Interviewer: An aspartate on a helix sits at the centre of this site on a bacterial protein with a barstar (barnase inhibitor) domain. The binder is a nanobody, numbered sequentially rather than by an antibody scheme.

The target is: MRTIVVDCDTVQTEADFWSAYVTAAEPEGAAYFGRNLDAFWDGLNGGPGWPGECELKLVNTQSLHPLRDGQFVQALRDIASRSTFVKVTLE

The starting binder is: QLQLVETGGGLVKPGGSLRLSCVVSGFSVGLPPMAWVRQAPGKELEWVSSISGLEGNIYYEDSVKGRFTISTDNAKNTLYLQMSSLKPEDTAVYYCARLYSGGDGYEPVHWGQGTQVTVSS

Predicted complex (target, then binder):
Amino acid sequence: MRTIVVDCDTVQTEADFWSAYVTAAEPEGAAYFGRNLDAFWDGLNGGPGWPGECELKLVNTQSLHPLRDGQFVQALRDIASRSTFVKVTLE
Amino acid sequence: QLQLVETGGGLVKPGGSLRLSCVVSGFSVGLPPMAWVRQAPGKELEWVSSISGLEGNIYYEDSVKGRFTISTDNAKNTLYLQMSSLKPEDTAVYYCARLYSGGDGYEPVHWGQGTQVTVSS
Repeated sequence: MRTIVVDCDTVQTEADFWSAYVTAAEPEGAAYFGRNLDAFWDGLNGGPGWPGECELKLVNTQSLHPLRDGQFVQALRDIASRSTFVKVTLE
Repeated sequence: QLQLVETGGGLVKPGGSLRLSCVVSGFSVGLPPMAWVRQAPGKELEWVSSISGLEGNIYYEDSVKGRFTISTDNAKNTLYLQMSSLKPEDTAVYYCARLYSGGDGYEPVHWGQGTQVTVSS
């Protein structure tokens, strides 16, 4: 099982995060990936945005705290706790 | 096995209230976006309301704003539509739907058999 690292250090907007994800993971169907949390969840379950079975490490996630007053990173934590085909970790 | 089962429809007088329920199995109701859609006799499907827990968004069609409330109960894995101030124009079969989020927006990918709501004097 491969490990994909998404470095959030320079992320300032949600669009920056989705670009960092797509760049790092090179997911299947990226052209059809909705670039939002609902689409990310669907992608982790095999839809457009699917990174393959892997460990997805989100690093420097303190940079994500300003997004939606912390609710963006919390949604990612919720996704990580429920994801099965992709092991998602936040550091 | 994905299953969505709508209940709570019936005959109600104008001004009345109903609560529709959609019991979901095979997935957690709070994770994918969910919607209520309706189809009146001889009409096309019409979006009524949708909810996304991950995005934190709730949508209502203009004609139902202030009268209908969408919600989930994650413990019961159930989606609700609370309807009040019902009008004859609300007469339709109401469907609960699980949505898929694609590049062009949200699309229903699973829905149930529907429940009939009839608003009549």

What are the comparisons based on?

Designer: Every structure and outcome here is a computed prediction, with no laboratory measurement behind it.

Interviewer: The first step is S52R in CDR2, where the serine hydrogen-bonds to that aspartate, target D38. Does the binder gain or lose affinity?

Designer: It loses a great deal of predicted affinity, and no reliable binding pose emerges. Despite its complementary charge, arginine probably lacks room here.

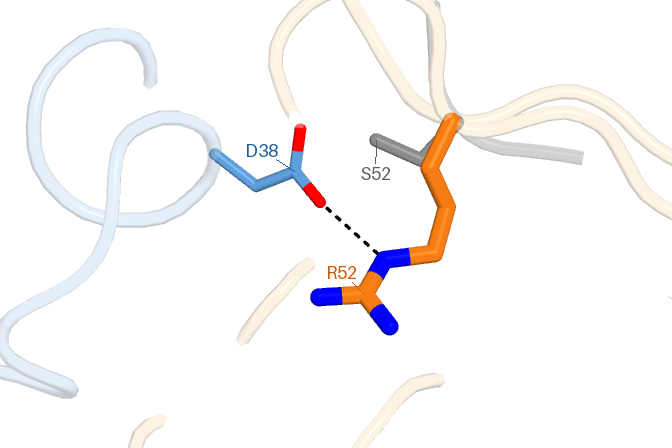
S52R beside target D38, with the old side chain gray, the new one orange and target residues blue. The close-ups each come from a single predicted structure, whose polar contacts are dashed; only those that persist from model to model count as bonds in the text.

Interviewer: In CDR1, L31 rests against target W41 and R82. Is the complex more or less stable with L31I?

Designer: About equally stable in the model, so leucine stays. Isoleucine meets the same residues, suggesting that either aliphatic shape fits.

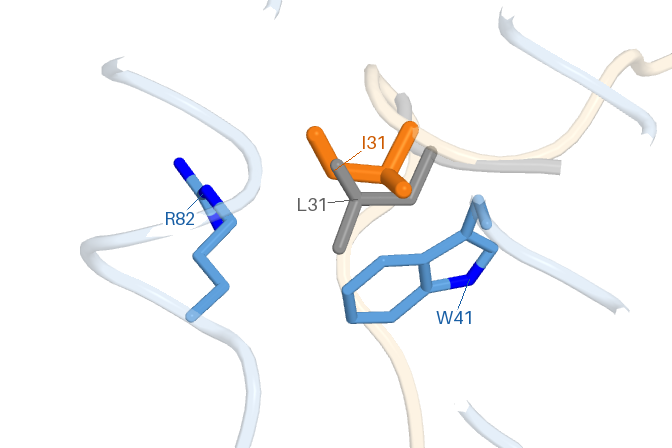
L31I with target W41 and R82.

Interviewer: L54 in CDR2 touches target L37, W41 and I79. Is binding worse or better with L54F?

Designer: Better, as predicted, and L54F enters the working design. Phenylalanine keeps those contacts, reaches target D78 and R82, and hydrogen-bonds through its backbone to D38. The ring probably fills this hydrophobic patch more fully. Binder G53 and E55 also gain backbone bonds to D38, while S52 and S101 each lose a hydrogen bond.

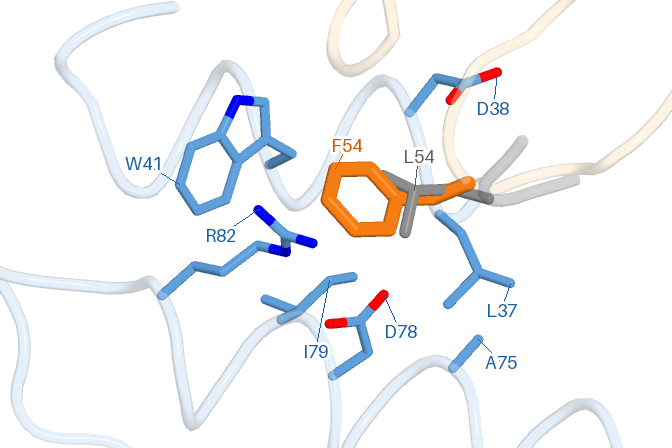
L54F among target L37, D38, W41, D78, I79 and R82.

Interviewer: Binder P33 lies against target D38. What does P33V do to affinity?

Designer: Predicted affinity falls, so proline stays. Valine still touches D38, but hydrogen bonds rearrange: binder S52 regains its bond to D38, while Y106 loses its own. Proline's rigidity may influence how neighbouring loops sit.

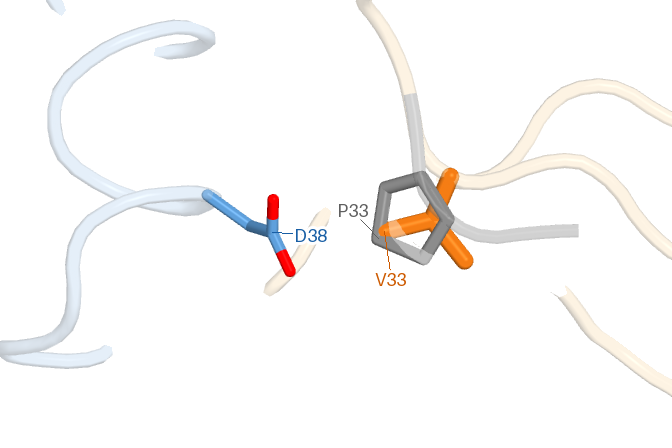
P33V beside target D38.

Interviewer: G103 in CDR3 bonds backbone to backbone with target Y32. Does G103R make the complex more or less stable?

Designer: More stable in the prediction, and it is carried forward. Arginine preserves that bond and lies against Y32, plausibly adding contact surface that glycine cannot offer.

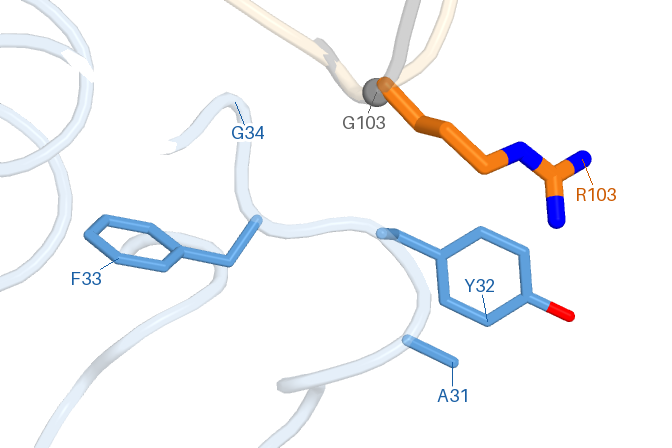
G103R near target A31, Y32, F33 and G34.

Interviewer: Y100 in CDR3 only grazes target D42. Is binding worse or better with Y100A?

Designer: Predicted binding is far worse. Alanine also grazes D42, so direct contacts don't explain it. Binder S101 loses its bond to target N36 and its contact with D38, which suggests the ring helps position the loop.

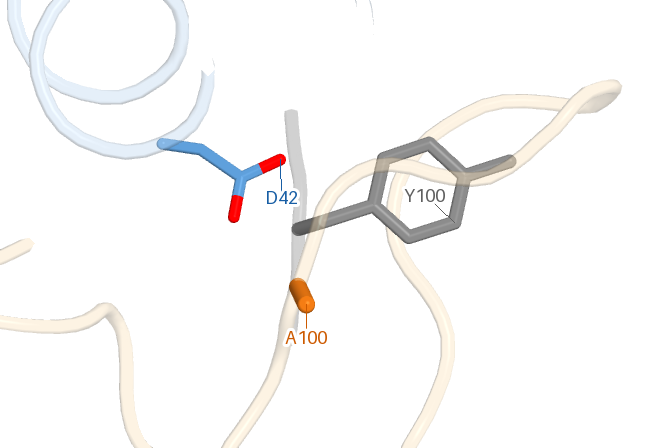
Y100A beside target D42.

Interviewer: Its neighbour L99 has no consistent contact with the target. Does L99A raise or lower affinity?

Designer: It lowers computed affinity. Alanine makes no steady contact either, and binder Y106 stops resting against target D38. Leucine may support the shape of CDR3.

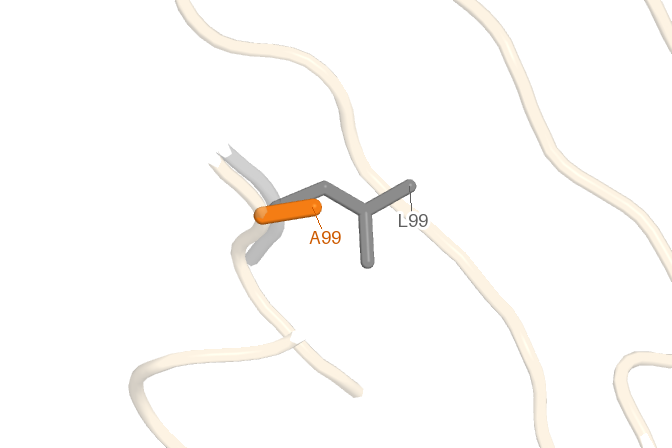
L99A, with no target residue near enough to draw.

Interviewer: Binder L31 and F54 both touch target W41 and R82, with F54 also covering L37, D78 and I79. How stable is the complex with L31F/F54H?

Designer: Far less stable by prediction, with no convincing pose. Crowding at 31 or a more polar ring at 54 could be responsible, but this step cannot separate them.

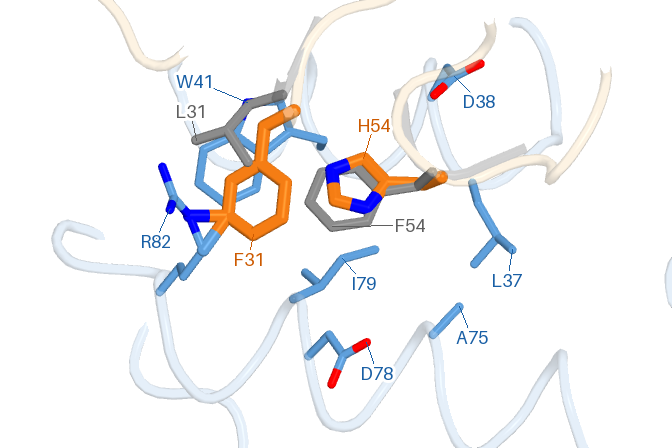
L31F/F54H with target L37, W41, D78, I79 and R82.

Interviewer: L31R puts a charge where leucine meets target W41 and R82. Worse or better?

Designer: Far worse in the model, which cannot place the binder confidently. Arginine probably sacrifices hydrophobic contact while bringing a like charge close to R82.

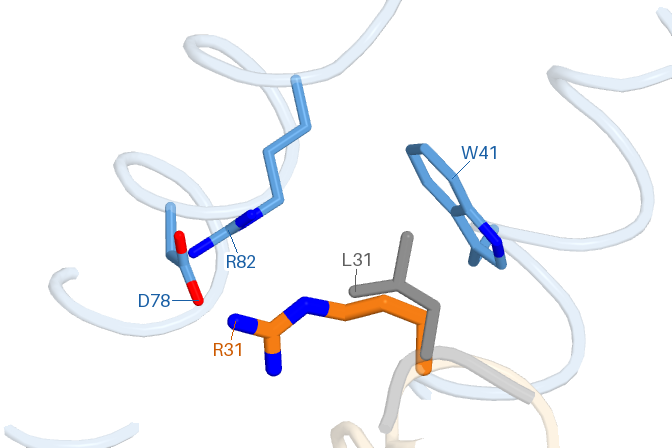
L31R near target W41, D78 and R82.

Interviewer: L31I/S101T changes that same leucine and a CDR3 serine that bonds to target N36 and touches D38 and A39. Is affinity gained or lost?

Designer: Predicted affinity is lost. Isoleucine keeps leucine's contacts, while threonine gains hydrogen bonds to target D42 but gives up N36. Since L31I alone is neutral in the starting binder, threonine is the likelier cause.

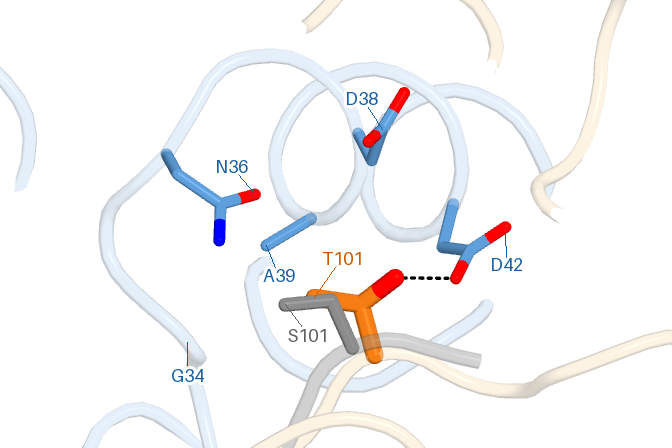
S101T among target G34, N36, D38, A39 and D42.

Interviewer: F54D replaces the ring lying against target L37, W41, D78, I79 and R82. More stable or less?

Designer: The complex is expected to be far less stable, and it has no dependable pose. Burying a carboxylate in a hydrophobic patch, near target D38 and D78, is probably costly.

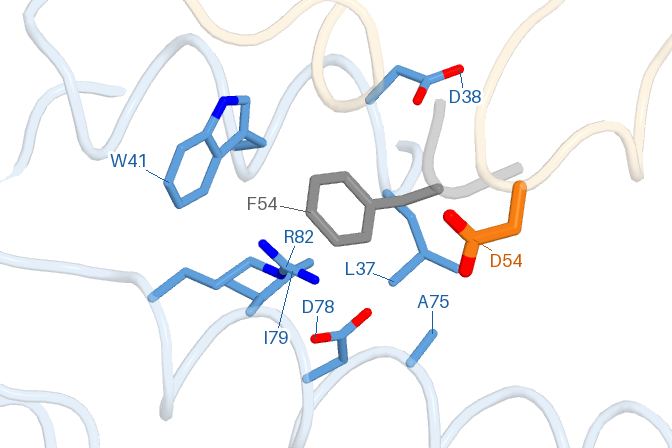
F54D laid onto the working design's pose, among target L37, D38, W41, D78, I79 and R82.

Interviewer: Back at the serine beside target N36, D38 and A39, is binding worse or better with S101W?

Designer: Modelled binding is worse. Tryptophan touches only N36, and binder R103 loses its backbone bond to target Y32. The bulky ring may displace the loop.

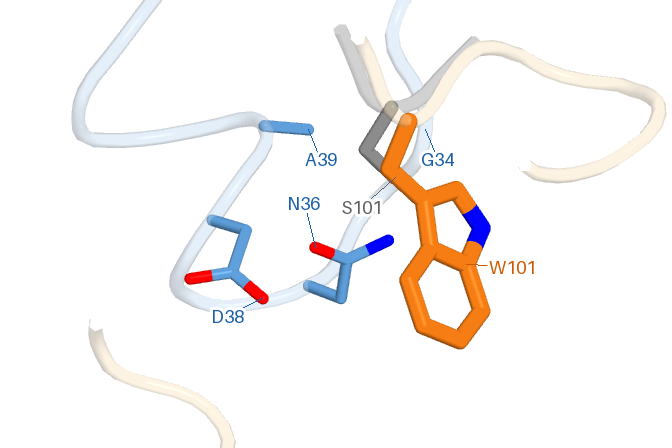
S101W with target G34, N36, D38 and A39.

Interviewer: And does S101L, amid those same contacts, gain or lose affinity?

Designer: Predicted affinity drops sharply, leaving no trustworthy pose. The position seems to suit a small polar residue, though size alone cannot explain why leucine fares worse than tryptophan.

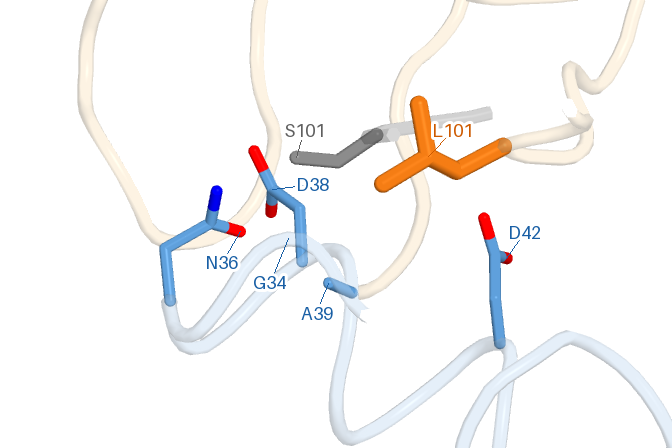
S101L near target G34, N36, D38, A39 and D42.

Interviewer: Binder P33 touches target D38, and Y100 brushes target D42. What happens to stability with P33K/Y100W?

Designer: Computed stability falls. Tryptophan spreads over target D42, G46, G47 and P48, but lysine hardly reaches D38, and binder R98 loses its salt bridge to D42. The losses may outweigh the wider contact, though neither substitution can be blamed alone.

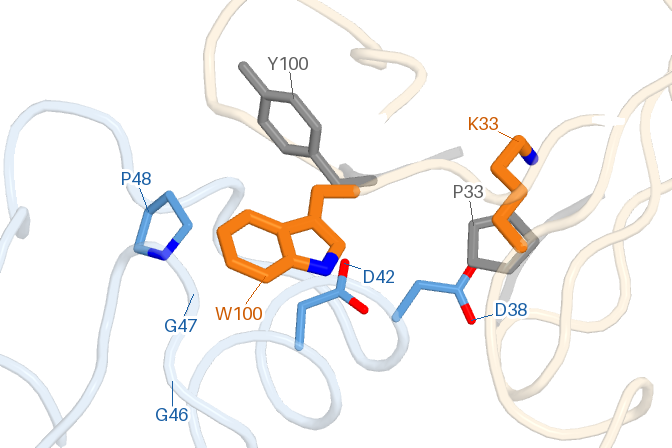
P33K/Y100W with target D38, D42, G46, G47 and P48.

Interviewer: Binder S52 now just skims target D38, while F54 covers the patch around target W41. Is S52Y/F54L worse or better?

Designer: Far worse by prediction, without a settled pose. Leucine at 54 supports a pose in the starting binder, so crowding by tyrosine is a plausible contributor.

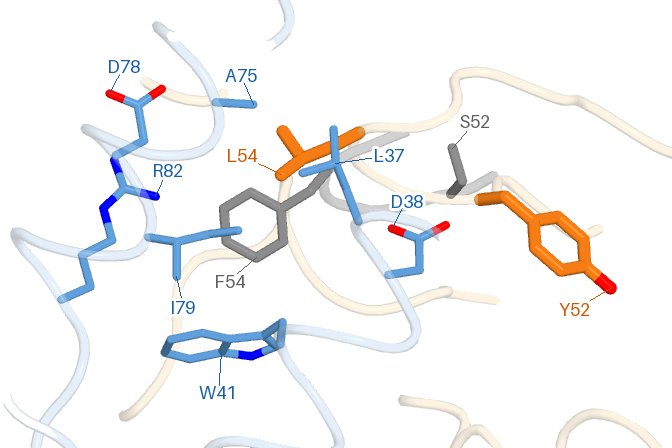
S52Y/F54L among target L37, D38, W41, I79 and R82.

Interviewer: P33N/S52R replaces two residues bordering target D38. Which way does affinity move?

Designer: Steeply down in the model, again with no credible pose. That matches S52R alone and fits a shortage of space at 52. The asparagine's effect is unresolved.

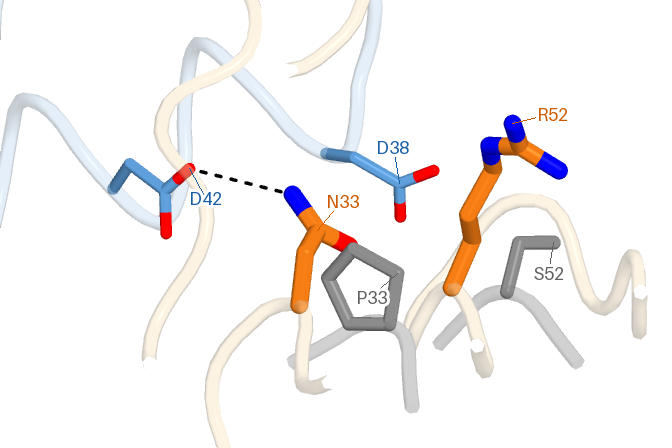
P33N/S52R near target D38 and D42.

Interviewer: P33V/G102I changes the proline against target D38 and a CDR3 glycine that lightly touches target Y32 and G34. Is the complex more or less stable?

Designer: Far more stable in the prediction, and both join the working design. Valine keeps the D38 contact, while isoleucine only brushes Y32, G34 and target P48. Binder S52 and S101 regain bonds to target D38 and D42 respectively, although binder R98 loses its salt bridge and Y106 leaves D38.

These contacts don't explain so large a gain. P33V alone is unfavourable in a design lacking R103, which points toward G102I or the combination, perhaps because replacing glycine restrains the loop.

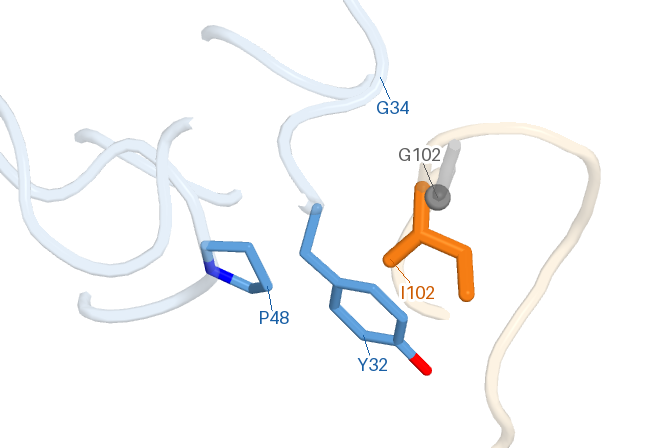
G102I beside target Y32, G34 and P48.

Interviewer: Which variant ranks highest overall?

Designer: The one carrying P33V/L54F/G102I/G103R. It has a confidently modelled interface and is predicted to bind far better than the start.

Its sequence is: QLQLVETGGGLVKPGGSLRLSCVVSGFSVGLPVMAWVRQAPGKELEWVSSISGFEGNIYYEDSVKGRFTISTDNAKNTLYLQMSSLKPEDTAVYYCARLYSIRDGYEPVHWGQGTQVTVSS

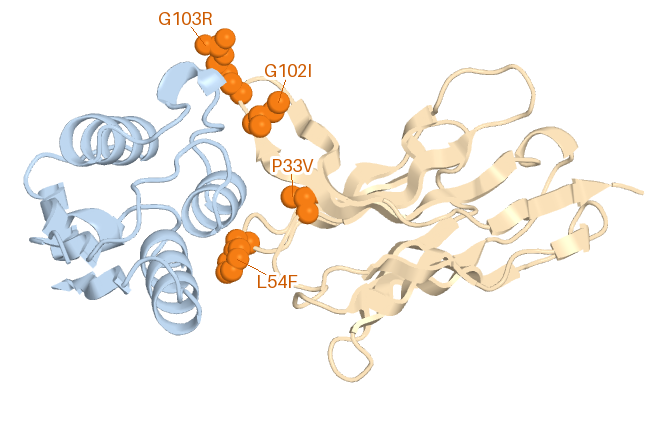
The whole final complex, with the target pale blue, the binder pale orange and side chains that differ from the start as orange spheres.

Interviewer: What does this target want from a binder?

Designer: The predictions favor hydrophobic cover around target W41, with phenylalanine at binder position 54 and leucine or isoleucine at 31. Around target D38 they favor small serines at 52 and 101, alongside backbone hydrogen bonds from CDR2. Binder E55 adds a salt bridge to target R68, though no step varies it.

In CDR3 they favor keeping L99 and Y100, even where direct contact looks sparse, and placing arginine at 103 against target Y32. Valine at 33 is favored only in company with isoleucine at 102. They argue against arginine at 31, aspartate at 54, larger side chains at 52 or 101, and trimming 99 or 100 to alanine.